Mutational analysis of a nanobody modelled against a GAF domain-containing protein

The target, a GAF domain-containing protein from Candidatus Edwardsbacteria, is modelled with this sequence: MNRSRNYEKMSAAAGLAAKDLASAEQKMEAVTDVLWRGMKDEGLAWVGFYKITDDKKEMLLVCRQPKPACSPIGLHGVCGRAWKKGKAQVVADVHALGGDHIVCDPNNLSEVVMPVLENNGECLYVLDLDSGELDSFDQEDVEGLELVLKSAGL

The starting nanobody, numbered sequentially along its chain, is: QVQLVESGGGSVQAGGSLRLSCAASGNTSRVNTMGWFRQAPGKEREGVAALNTGSGKTYYADSVKGRFTVSLDNAKNTVYLQMNSLKPEDTALYYCAADNGILTNGNYWGNDVDYWGQGTQVTVSA

The predicted pose of the binder on its target:
């Protein structure tokens, strides 16, 4: 586990960066940048948001760092699962998932996906983080990422 | 596969207490949420209490806050529901539930869970 991630600092930065932005997706772009800057040297290989399509058949990439990723993606992977269940998903080893993993970058080994929940409990977006290290994310990261999202008004 | 076995149900008069237990076995290393649902006759199954197995953070339905406590014994892979100040409206079949995902802040837990127990009856008489 990466133990030096400062979610209090990232939450404050995300809140400030998102404060007067007009749309949820602008806020997501700000969060993506804050998380990338704060975690790129703490095992984070990629961060981005996906949104569910209106027909509920796939997810589309909204924003990301540092590079593009697959879009659209199907609902059979970790992002789809987080969306469907409305619960965070922590994957210690993506290669242990068998057919339930969408491979965009074979160098990524672990993943956490956070549902972005509306006040009514509806999930329209997910926040996806990948690492090139096994078991890079745990419960502390879920709690920290939840704080960052909340601080940004997401 | 994870198997969940409930125990501790029974009959009690209003104002009384019961403690439910749910022992988990099988591949429990991926279980990140455990807790309790209930279903009264003619009603939808509803979430009662849940616990994040890693952090210990707990969640409660408004109808049971202050009366029920969910807890976990990690060494035994066993989740408990301590039910105090019981009311006739608490009468229901209580199900243990477990899930691989993690509940987040403000999320109530819905019926899409990975594993269910068979249920244990709780009856609270007036």
């Amino acid at each position: 586990m990466n133990r030096s991630r400062n979610y209090e600092k990232m939450s404050a930065a995300a809140g400030l960066a998102a404060k007067d932005l007009a749309s949820a997706e602008q806020k997501m772009e700000a969060v993506t940048d804050v998380l990338w800057r704060g975690m790129k040297d703490e095992g984070l290989a990629w961060v981005g948001f996906y949104k569910i399509t209106d027909d509920k058949k796939e997810m589309l990439l909204v924003c990301r760092q540092p590079k593009p990723a697959c879009s659209p993606i199907g609902l059979h992977g970790v992002c789809g699962r987080a969306w469907k269940k409305g619960k965070a998903q922590v994957v210690a080893d993506v290669h242990a998932l068998g057919g339930d993993h969408i491979v965009c970058d074979p160098n990524n080994l672990s993943e956490v996906v956070m549902p972005v929940l509306e006040n009514n409990g509806e999930c329209l977006y997910v926040l996806d983080l990948d690492s090139g290290e096994l078991d890079s994310f745990d419960q502390e990261d879920v709690e920290g990422l939840e704080l960052v999202l909340k601080s940004a008004g997401l | 596969q994870v198997q969940l076995v409930e125990s501790g149900g029974g009959s009690v008069q209003a104002g009384g207490s019961l403690r439910l237990s749910c022992a988990a076995s099988g591949n429990t290393s991926r279980v990140n949420t455990m807790g309790w649902f209930r279903q009264a006759p003619g009603k939808e199954r509803e979430g009662v209490a849940a616990l994040n197995t890693g952090s210990g953070k707990t969640y409660y339905a408004d109808s049971v806050k202050g009366r029920f406590t969910v807890s976990l014994d990690n060494a035994k892979n066993t989740v408990y529901l301590q039910m105090n100040s019981l009311k006739p409206e608490d009468t229901a079949l209580y199900y243990c539930a477990a899930d691989n995902g993690i509940l987040t802040n403000g999320n109530y837990w819905g019926n899409d869970v990975d594993y269910w127990g068979q249920g244990t009856q709780v009856t609270v008489s007036a």

The site comprises a lysine-rich stretch of the target, from K84 through a loop into the strand at V90, and a helix bearing Q139, V142, E143 and E146. The nanobody meets it mainly through CDR3, where D99, D112 and D114 form salt bridges with target K85, while S55 in CDR2 hydrogen bonds to target E143. All structures and effects described here come from structure prediction, and no binding was measured. Each step mutates the template, meaning the best design so far.

The first step is I102Y, in CDR3. The isoleucine rests against target Q139 and V142, and its backbone hydrogen bonds to that of A88. Predicted affinity is essentially unchanged, and the mutation is not kept. Tyrosine preserves these contacts and adds packing against A88 and V90, so there seems to be room for a ring, though no clear benefit.

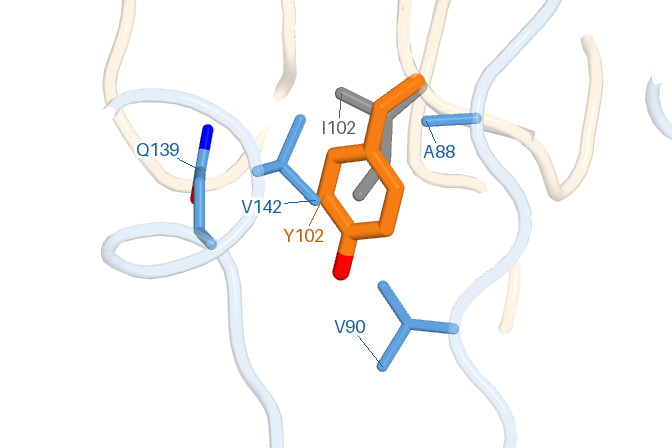
I102Y, with the old side chain in gray, the new one in orange, and target A88, V90, Q139 and V142 in blue. Dashes in these pictures mark polar contacts in a single prediction; the text counts only contacts that most of the models share.

I102K replaces the same isoleucine, beside target Q139 and V142, with a charged residue. The variant is predicted to bind far more weakly, and the model cannot place it reliably. Since isoleucine and tyrosine both fit, the likely problem is a charge in a partly nonpolar spot near the target's own lysines.

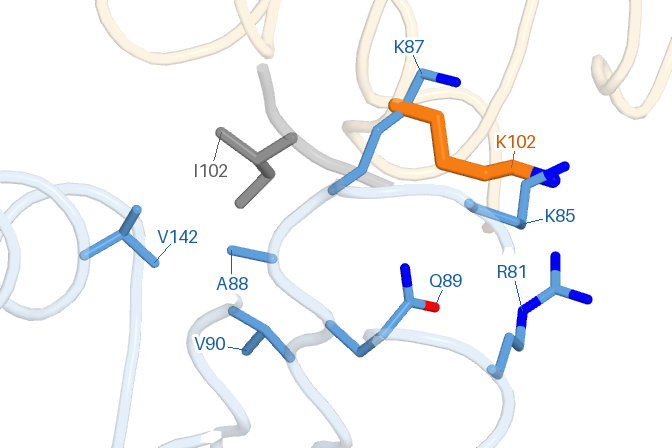
I102K in superposition, with target K87, A88, V90 and V142 among the residues drawn.

N105E alters a CDR3 asparagine that contacts target E146 and hydrogen bonds to it through the backbone. The modelled interaction stays about as strong, and the template stands. Glutamate keeps both contacts but brings a like charge close to E146. Any repulsion may be offset by new packing of nanobody D99 and D112 against target K85 and K84.

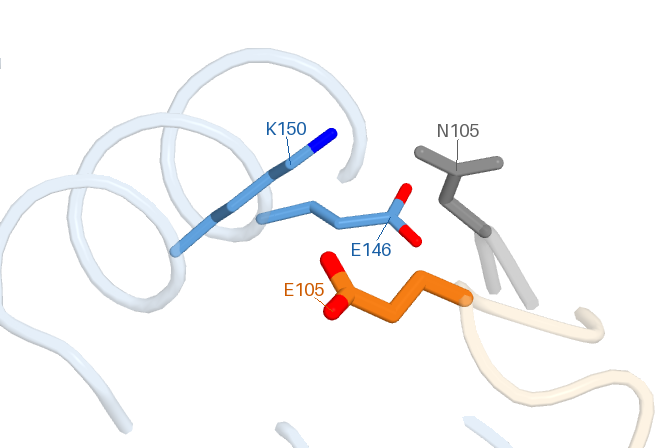
N105E beside target E146 and K150.

G101D adds a side chain to a CDR3 glycine that only grazes target K87, A88 and Q89. Predicted affinity decreases sharply, and no dependable complex emerges. An acid might seem suited to the nearby lysines, but the loop probably needs glycine's small size or backbone freedom here.

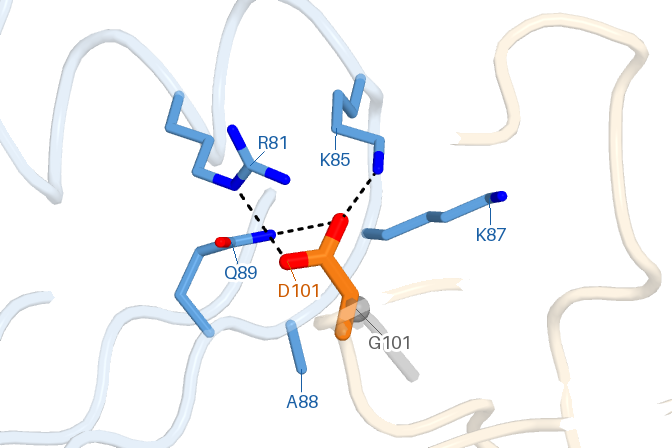
G101D with target R81, K85, K87, A88 and Q89.

In CDR1, R30W replaces an arginine that just brushes target L97. Predicted binding is much weaker, with the nanobody's position left uncertain. So slight a contact does not explain the loss.

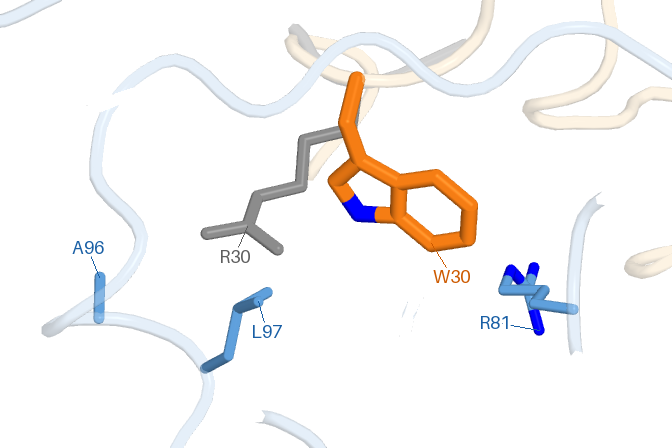
R30W in superposition near target R81, A96 and L97.

D99E lengthens the CDR3 aspartate that forms a salt bridge with target K85 and lies against K87. The modelled interaction gets far weaker, and there is no trustworthy arrangement to inspect. Because the charge is conserved, the result suggests that the reach of the carboxylate matters.

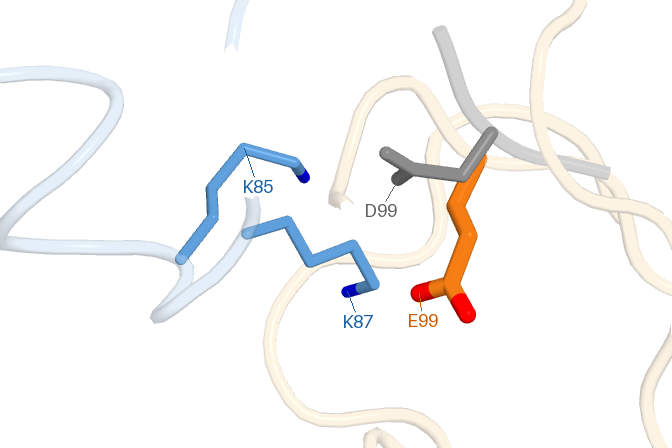
D99E in superposition with target K85 and K87.

N32T changes a CDR1 asparagine in marginal contact with target Q139. A large decrease in predicted affinity follows, and the model settles on no clear binding mode. Threonine is branched close to the backbone and lacks the amide, so it may disturb the loop or fall short of Q139.

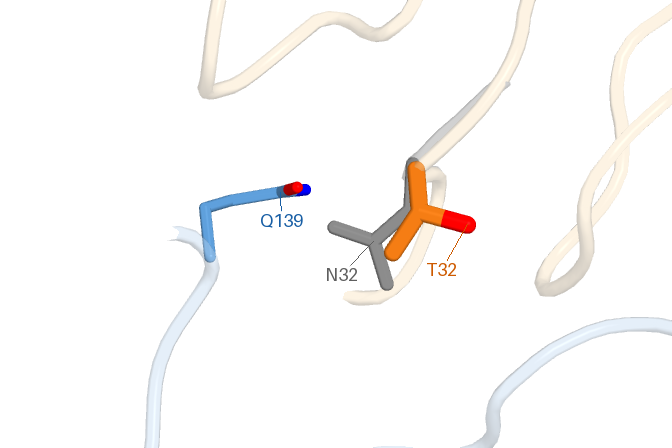
N32T in superposition beside target Q139.

N52Y mutates a CDR2 asparagine that also lies at the fringe of target Q139. This variant is predicted to bind much more weakly and cannot be positioned with confidence. The ring may be too bulky for this edge of the interface.

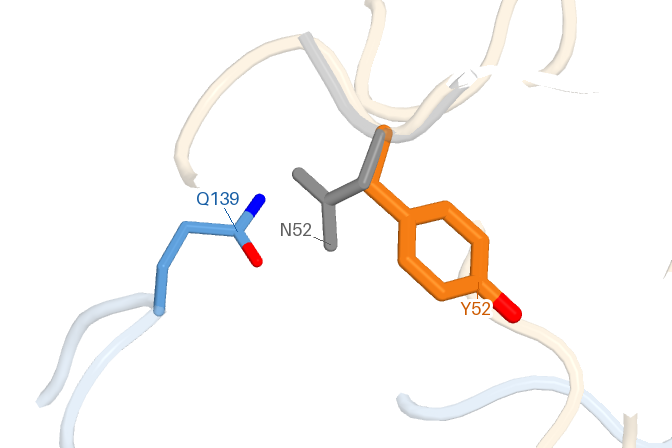
N52Y in superposition beside target Q139.

G106H concerns a CDR3 glycine with no consistent target contact. Predicted binding is about the same, so the starting design remains the template. Histidine lies against target L117 and hydrogen bonds to E146. These gains may be cancelled by the cost of fixing a side chain on a flexible loop.

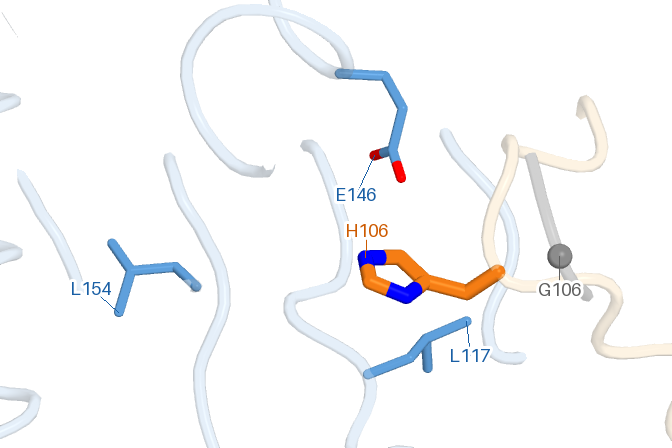
G106H with target L117, E146 and L154.

Y108R replaces a CDR3 tyrosine that likewise makes no lasting contact. Predicted affinity increases greatly, and this variant becomes the template. The arginine lies along target G86 and L117 and hydrogen bonds to the backbone of G121. Elsewhere in the nanobody, I102 now reaches target V90, N111 meets K85, and the W109 backbone bonds to K87, while D112 loses its backbone bond to K87 and D114 its salt bridge with R81. Arginine's long stem and hydrogen bond donors probably anchor CDR3 across the target's loops in a way tyrosine cannot.

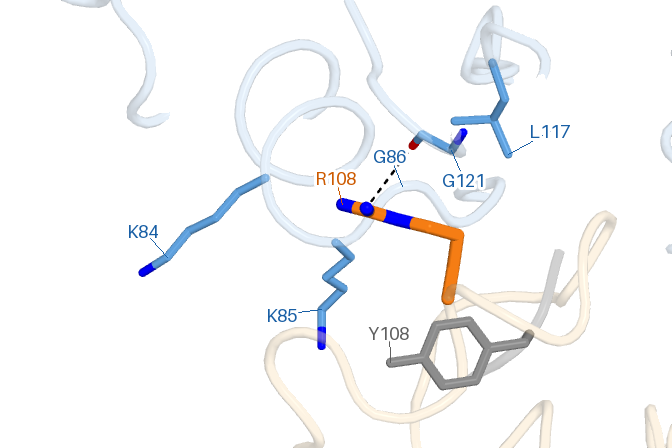
Y108R in superposition with target K84, K85, G86, L117 and G121.

On this template, N107Q extends the neighboring asparagine, which has no stable contact with the target. The modelled interaction becomes much weaker, and the mutation is dropped. Glutamine hydrogen bonds to the backbone of target G86 and touches L117, but nanobody R108 loses its packing on G86. The hydrogen bonds that nanobody N32 and G54 make to target Q139 in the template also disappear. Glutamine appears to compete with the arginine for the same surface, at a cost to the wider fit.

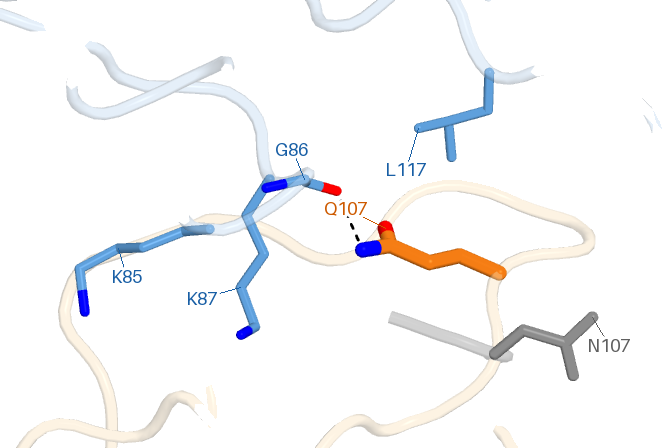
N107Q in superposition with target K85, G86, K87 and L117.

T104L replaces a CDR3 threonine that sits against target E146. Predicted binding is far weaker, and the model finds no convincing placement. A larger, wholly nonpolar side chain may crowd the helix or shield the glutamate from water.

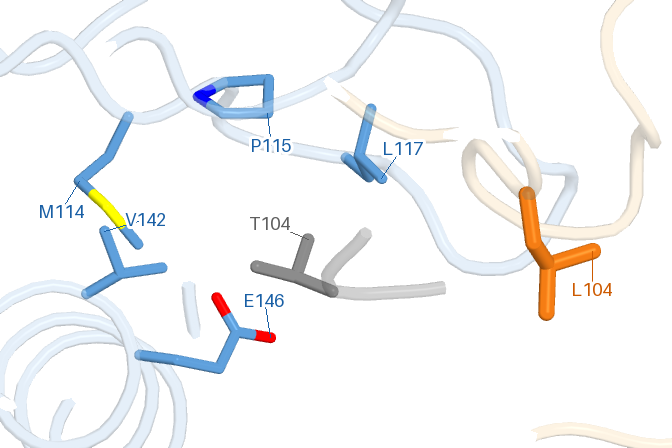
T104L in superposition with target M114, P115, L117, V142 and E146.

N52R returns to the CDR2 asparagine at the edge of target Q139. Predicted affinity decreases steeply, again without a well-defined complex. Tyrosine and arginine differ in chemistry but are both larger than asparagine, which points to limited space or a role for N52 in shaping its loop.

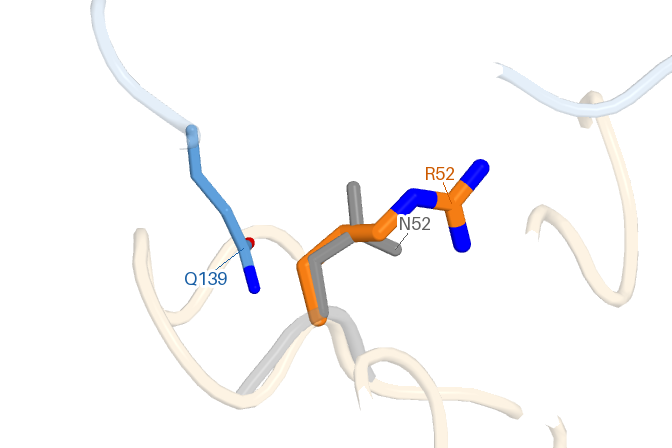
N52R in superposition beside target Q139.

N111T changes a CDR3 asparagine that leans on target K85 and hydrogen bonds to K87 through its backbone. The variant is predicted to bind more tightly and becomes the template. Threonine keeps both contacts, and nanobody R108 gains a hydrogen bond to the backbone of target K85. The benefit therefore looks indirect, with the branched side chain perhaps steadying the loop that presents the arginine.

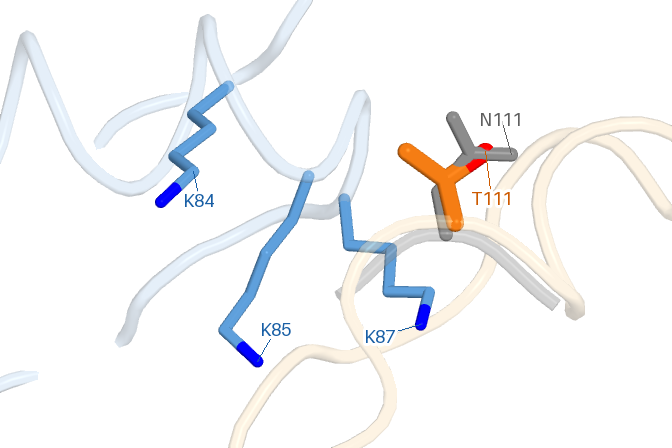
N111T with target K84, K85 and K87.

D112G removes a CDR3 side chain from a residue that contacts target K84 and K85, holding K85 by both a salt bridge and a backbone hydrogen bond. The modelled interaction gets far weaker, and the mutation is rejected. The nanobody shifts, leaving the glycine only glancing contact with K85 and K87. Its D99 and N105 lose their packing on target K87 and L117, and R108 loses its bond to K85. The aspartate thus seems to hold much of CDR3 in register.

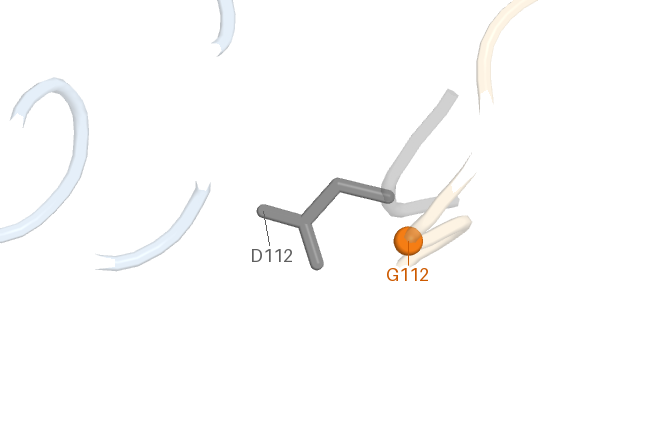
D112G, with the old nanobody superposed and no target residue near enough to be drawn.

The best design carries Y108R + N111T. It is predicted to bind far more tightly than the starting nanobody, and its interface is modelled with confidence.

Its sequence is: QVQLVESGGGSVQAGGSLRLSCAASGNTSRVNTMGWFRQAPGKEREGVAALNTGSGKTYYADSVKGRFTVSLDNAKNTVYLQMNSLKPEDTALYYCAADNGILTNGNRWGTDVDYWGQGTQVTVSA

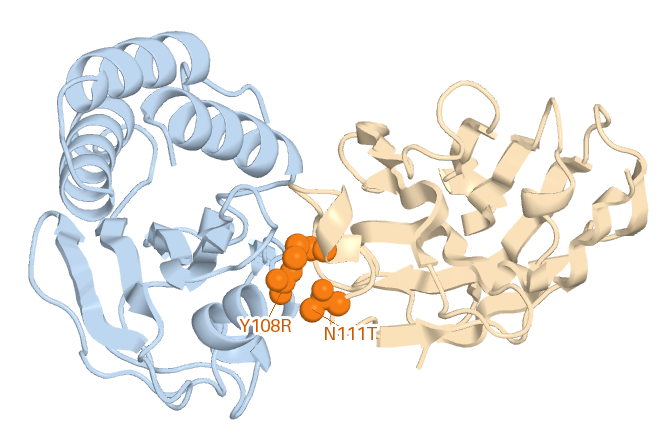
The whole final complex, with the target in pale blue, the nanobody in pale orange and the mutated side chains as orange spheres.

Against this target, the predictions favor a CDR3 that combines acidic side chains with hydrogen bonds to the target's backbone. Aspartates at nanobody positions 99, 112 and 114 pair with target K85, and D99 also pairs with K87. Arginine at 108 bonds to the backbone of target K84, K85 and G121, apparently helped by threonine at 111. Position 102 suits an uncharged, hydrophobic residue, isoleucine or tyrosine, against target A88, V90 and V142. Along the helix, nanobody N32, G54 and S55 hydrogen bond to Q139, K57 pairs with E143, and the small, polar T104 meets E146.

The predictions disfavor lysine at nanobody position 102, lengthening D99 or removing the D112 side chain, and larger residues at 52, 101, 104 and 107. They also favor retaining R30 and N32, although both start with only faint contacts. Positions 105 and 106 tolerate the mutations tried, but an added contact improves predicted binding only in some cases, most clearly when the surrounding CDR3 residues gain contacts with it.